Q: A tryptophan in a loop stands out at this site on the target, an ASCH domain-containing protein from Hyphomicrobium.

The target sequence is: MVAINFQAQFVFDIRAGVKTQTIRQTARCKSGDELQLYTGQRTKACELIGTATCAICEPITIADDFLAVRHWRLPAGDAEHIAKIDGFASLAAMRDWFRERYGLPFTGHRIMWHDFKNANGEG

The starting minibinder is: MARAELDDLLRQAENARNDWARFIRARDEVFDILQEQGNEEGIRALLRIFTRSDYQDIEKFRPPLIRIIEAARRAAR

Co-folded model of the target and the binder:
Amino acid sequence: MVAINFQAQFVFDIRAGVKTQTIRQTARCKSGDELQLYTGQRTKACELIGTATCAICEPITIADDFLAVRHWRLPAGDAEHIAKIDGFASLAAMRDWFRERYGLPFTGHRIMWHDFKNANGEG
Amino acid sequence: MARAELDDLLRQAENARNDWARFIRARDEVFDILQEQGNEEGIRALLRIFTRSDYQDIEKFRPPLIRIIEAARRAAR
């Protein structure tokens, strides 16, 4: 099991199924690994968002003028889609977020999951 | 011989059934072969499938991956 922490701003989109990936500096998991998605880890506000299964963990580069997966630059539409499933309103928003925290270009790994199960159950 | 490798990967993609780890391993090996061949069309098709798709059902990915492998097999020298 791999525990992944998220800022509170991403929790709604994860539960809604809009955010189905995260981009991290290191390869944290591999395909088939069980994921536990948390917010507020190591605080009194710690909450399990849900569980999922890792489908893909692969290299991604976020640059000012391109996005690349496995070292291949993506068409603009595909790049915008990645930002959306990463929980950002746009590619520009995703770039701003990563630029502020890490600087661009940022090289890391995109982790996509499937079979998300909300900790609140079906309701 | 790229054709033999691609035949083996086609079988691996089929035989993975619902094992995402085995299926993705086959996808990664297909990617490496396509890159060695300079098959840009195949690479872009493969990345599009795995960039945009909802990962709820492996069977949504198996037929397109098989089609990419078959196309690459036909293009192999």
């Amino acid at each position: 099991m791999v525990a992944i922490n998220f800022q509170a701003q991403f929790v709604f989109d994860i539960r809604a199924g809009v955010k189905t990936q995260t981009i991290r500096q290191t390869a944290r998991c591999k395909s088939g690994d069980e994921l536990q998605l948390y917010t507020g880890q190591r605080t009194k506000a710690c909450e399990l968002i849900g569980t999922a299964t890792c489908a893909i963990c692969e290299p991604i580069t976020i640059a000012d003028d391109f996005l690349a997966v496995r070292h291949w630059r993506l068409p603009a539409g595909d790049a915008e889609h990645i930002a959306k499933i990463d929980g950002f309103a746009s590619l520009a928003a995703m770039r701003d977020w990563f630029r502020e925290r890490y600087g661009l270009p940022f090289t890391g790994h995109r982790i996509m999951w499937h079979d998300f199960k909300n900790a609140n159950g079906e309701g | 011989m790229a054709r033999a490798e691609l035949d083996d990967l086609l079988r691996q993609a089929e035989n993975a059934r619902n094992d995402w780890a085995r299926f993705i391993r086959a996808r990664d090996e297909v990617f490496d072969i396509l890159q060695e061949q300079g098959n840009e069309e195949g690479i872009r098709a493969l990345l599009r499938i795995f960039t945009r798709s909802d990962y709820q059902d492996i069977e949504k990915f198996r037929p397109p991956l098989i089609r990419i492998i078959e196309a690459a097999r036909r293009a192999a020298r």

How do they meet?

A: Binder helix 3 lies against that tryptophan, W72, while helix 2 pairs acidic side chains with target R70. All structures and binding outcomes here are computed predictions, not measurements. Each trial makes replacements in the template, meaning the best design so far.

Q: What does R27Y/T51I/Q56G do to the binder?

A: It is predicted to be advantageous and becomes the template. Y27 gives up a salt bridge to target E58, but removes a positive charge beside target R70 and packs against it and I56. Where threonine touched target I82, I51 also reaches L74, D78 and H81. G56 makes no lasting contact. Less repulsion and more nonpolar packing may both help.

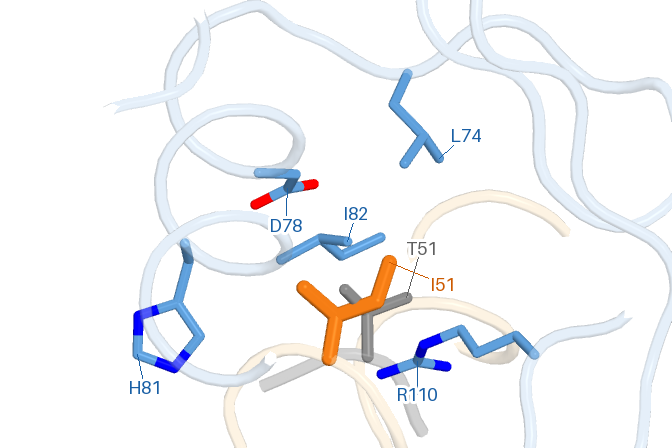
T51I is shown with target L74, D78, H81, I82 and R110, with the old side chain gray, the new one orange and target residues blue. Dashes in these pictures mark polar contacts in a single prediction; the text follows the consensus of the predictions, so the two can differ.

Q: How does F50Y/R52E fare?

A: The modelled interaction gets much weaker. Y50 keeps the phenylalanine's contacts, but E52 turns a salt bridge with target D78 into a meeting of negative charges. Repulsion is a likely cause, though the added hydroxyl may contribute.

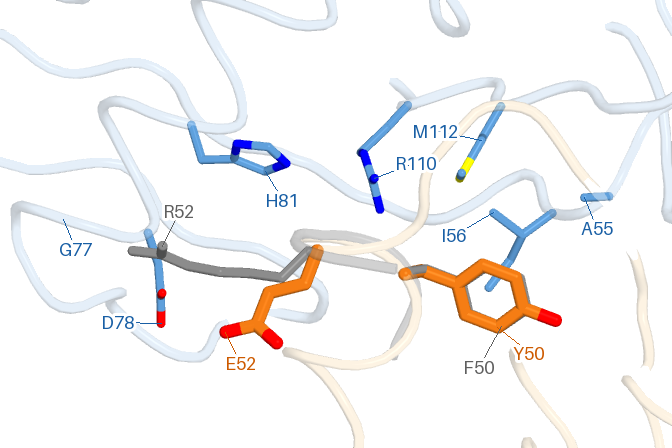
F50Y/R52E is shown with target I56, D78, R110 and M112.

Q: What about Y27L/L47I/R48K?

A: This is a poorer predicted binder. L27 loses the ring's packing against target I56 and R70, and K48 fails to keep the salt bridge to target D78. I47 stays on target W72 but shifts from R70 to V69.

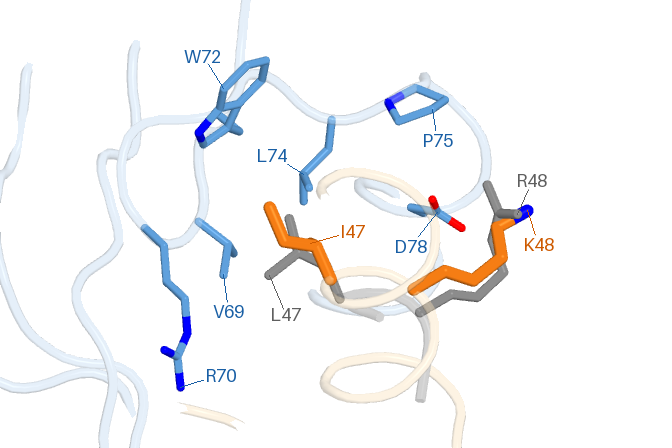
L47I/R48K is shown with target V69, R70, W72 and D78.

Q: And W20L/F31D/Y55N?

A: It is predicted to be very damaging. Three aromatic contacts are replaced: W20 against target A55 and H114, F31 against target R70 and W72, and Y55 against target T20. The variant cannot be placed reliably, so its new contacts are unknown.

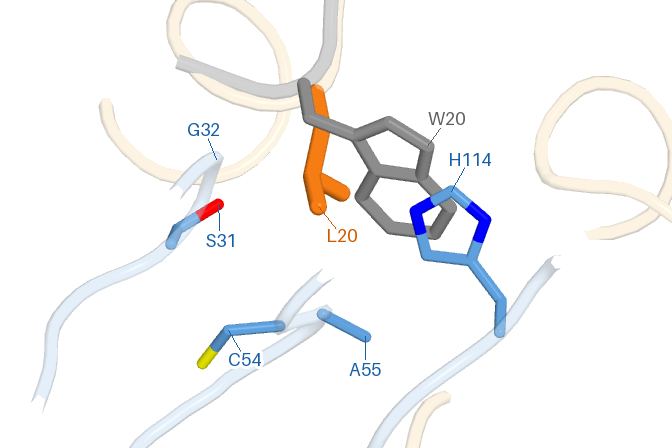
W20L is overlaid on the template's pose, near target S31, A55 and H114.

Q: What happens with E40D/L47G?

A: The modelled interaction becomes far weaker. Both original residues touch target W72, and L47 also meets target R70. Shorter side chains may uncover this patch, and glycine can loosen a helix, but there is no dependable bound structure to confirm either.

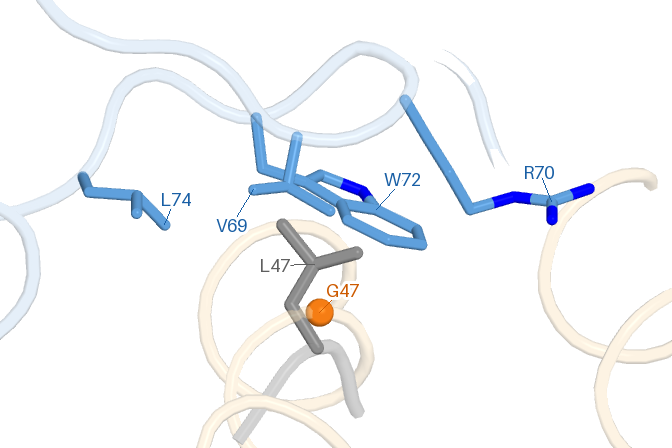
L47G is shown with target V69, R70, W72 and L74.

Q: How does L47M/R52K/Y55L compare?

A: It is a much poorer predicted binder. K52 keeps its charge yet loses the salt bridge to target D78, suggesting that charge alone is insufficient. M47 trades target R70 for V69, L55 trades target T20 for M112, and binder Q35 loses its hydrogen bond to target W72.

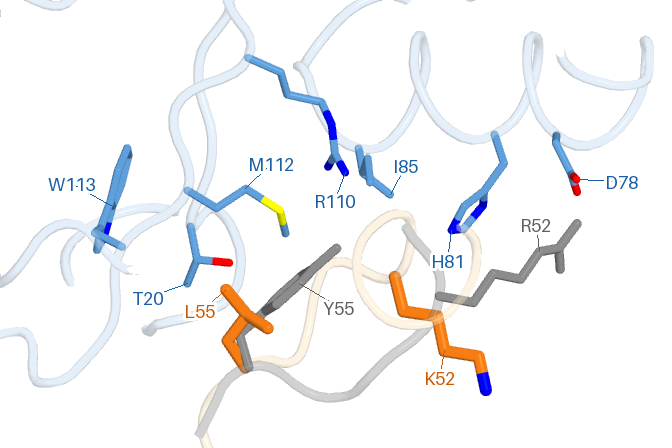
R52K/Y55L is shown with target T20, D78, H81 and M112.

Q: What comes of L47Y/R48T/I51M?

A: The set is predicted to be severely damaging. It removes the arginine paired with target D78 and reshapes side chains that meet target W72, H81 and I82. With the variant's placement uncertain, no single cause can be assigned.

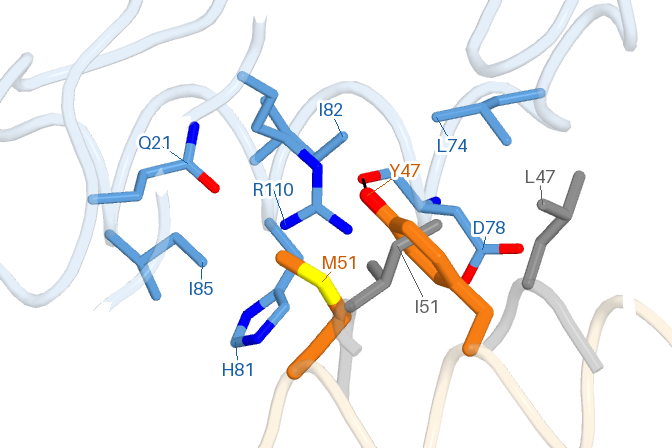
L47Y/I51M is shown with target L74, D78, H81 and I82.

Q: And the trial of L47P/F50R/Y55L?

A: The modelled interaction is much weaker, with no trustworthy arrangement of the chains. Proline probably disrupts binder helix 3, while arginine brings charge where F50 rested on nonpolar target I56 and M112.

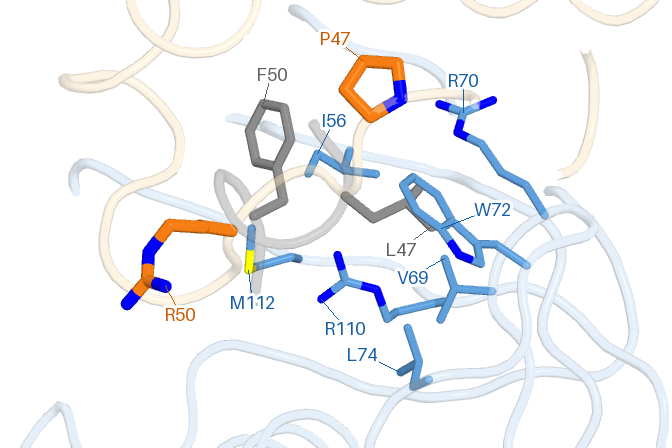
L47P/F50R is shown with target I56, R70, W72 and M112.

Q: What does I24M/R52Y/Y55W give?

A: It is predicted to be tolerated, about level with the template, which stays. M24 adds target I56. Y52 swaps the salt bridge to target D78 for hydrogen bonds and packing around G77, D78 and H81. W55 adds a hydrogen bond to target T20 and reaches M112. The contacts do not explain why these additions bring no gain.

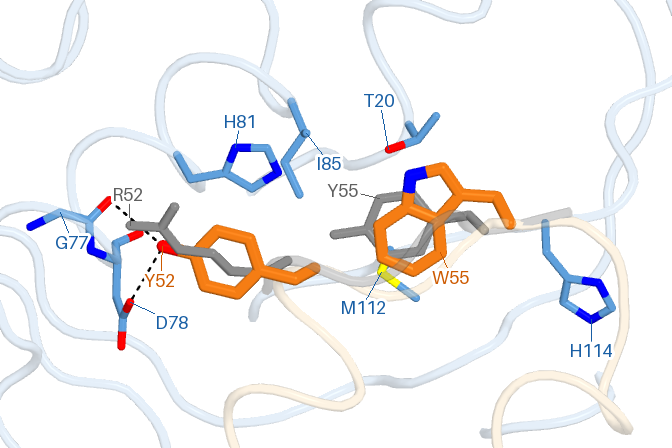
R52Y/Y55W is shown with target T20, G77, D78, H81 and M112.

Q: How about D28H/L47V/I51Q?

A: A far poorer predicted binder results, and its position is unresolved. Histidine removes the negative charge paired with target R70, valine shortens the side chain at target W72, and glutamine puts a polar group where isoleucine met target L74 and I82. Any of these could matter.

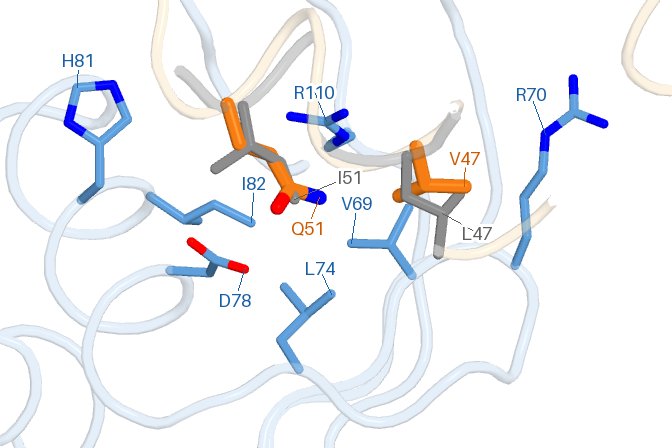
L47V/I51Q is shown with target R70, L74, H81 and I82.

Q: What is the effect of D28S/R44K/R48Y?

A: It is predicted to be highly damaging. In the template, D28 and R48 form salt bridges with target R70 and D78, and R44 touches target P75. Losing both charge pairs is a plausible cause, although the new contacts cannot be established.

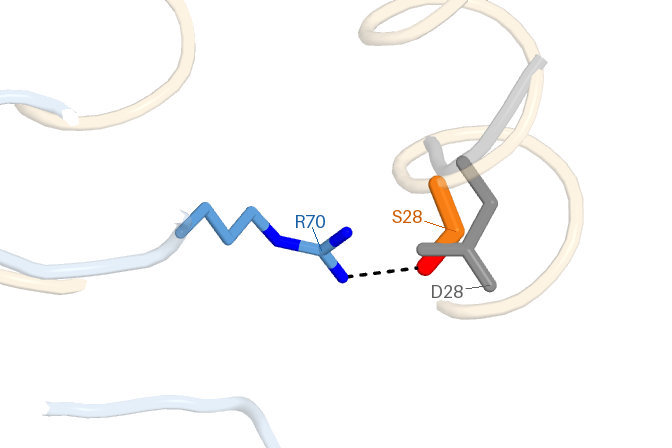
D28S is shown with target R70.

Q: And R44F/R52Y?

A: The modelled interaction gets stronger, and both replacements enter the template. Where arginine touched only target P75, F44 also lies against W72 and L74, a patch suited to a nonpolar ring. Y52 exchanges the salt bridge to target D78 for a hydrogen bond and leans on H81. R52Y also appears in the tolerated trial, which hints at a role for F44, but neither is tested alone.

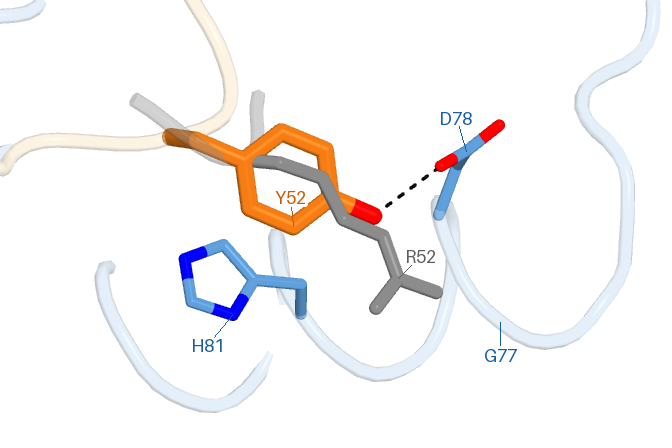
R52Y is shown with target G77, D78 and H81.

Q: Where does Y27M/F50L/S53D lead?

A: To a much poorer predicted binder. M27 loses target I56 and R70. L50 keeps target I56 but loses A55 and M112, so leucine may underfill that space. D53, like the serine, only grazes target M112.

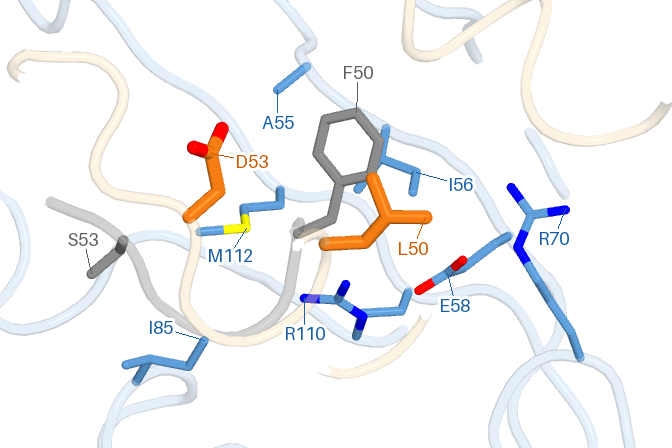
F50L/S53D is shown with target A55, I56, R110 and M112.

Q: What about D28E/I43V/Y55P?

A: This is a better predicted binder and the new template. E28 retains the salt bridge to target R70, and V43 still touches target W72. Whereas Y55 only brushed target H114 in the preceding template, P55 packs against T20, M112 and H114, with a backbone hydrogen bond to target D115. Proline may steady the binder loop, though its share is not isolated.

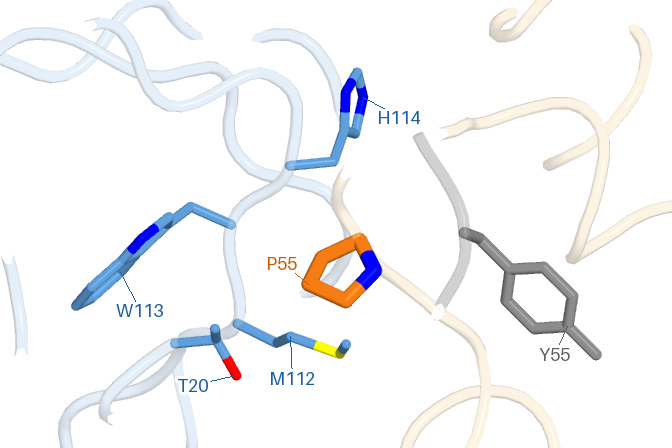
Y55P is shown with target T20, M112, W113 and H114.

Q: How does W20V/F23L/F50Y do?

A: The modelled interaction weakens. V20 keeps target H114 but loses A55 and the hydrogen bond to S31. Y50 also loses target A55, while binder position 23 has no persistent contact before or after. Reduced coverage by the small valine may be part of the cost.

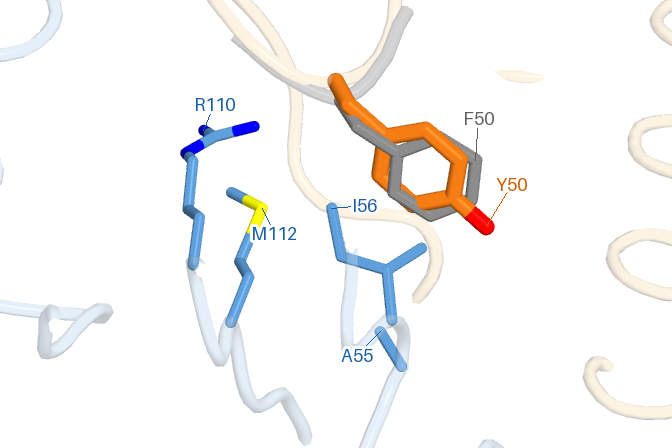
F50Y is shown with target A55, I56, R110 and M112.

Q: And I24G/F31A/Q35E?

A: It is predicted to be strongly damaging. G24 nearly loses target S31, and A31 offers target R70 less surface. Binder E35 and D32 gain salt bridges to that arginine, but binder E28 loses its own. The new charge pairs apparently cannot offset lost bulk or a more flexible helix.

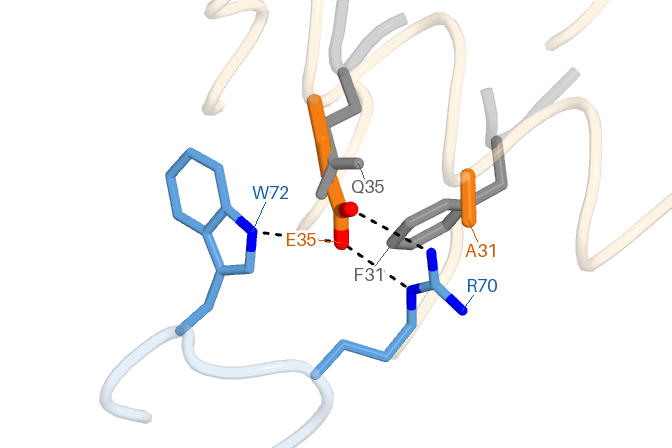
F31A/Q35E is shown with target R70 and W72.

Q: Which design is best overall?

A: The template carrying R27Y/D28E/I43V/R44F/T51I/R52Y/Y55P/Q56G. It is a far better predicted binder than the start, with a confidently modelled interface.

Its sequence is: MARAELDDLLRQAENARNDWARFIRAYEEVFDILQEQGNEEGVFALLRIFIYSDPGDIEKFRPPLIRIIEAARRAAR

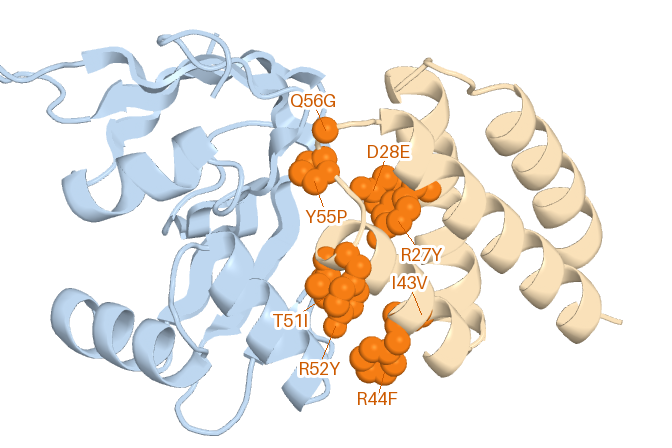
The final complex is shown with the target pale blue, the binder pale orange and side chains that differ from the start as orange spheres.

Q: What does this target want from a binder?

A: The predictions favor a largely nonpolar face on helix 3: V43, F44 and L47 around target W72, F50 against target A55, I56 and M112, and I51 against target H81 and I82. Polar partners flank it, with an acid at binder position 28 for target R70, and R48 and Y52 for target D78. They also favor aromatic W20 and F31 on helix 2, and P55 in the loop facing target M112 and H114.

Because replacements come in groups, the cautions are inferences. The predictions favor keeping L47 and F50, since every variant altering either fares worse. They argue against an acid beside target D78, glycine or proline within the contacting helices, and stripping away the aromatic contacts of helix 2.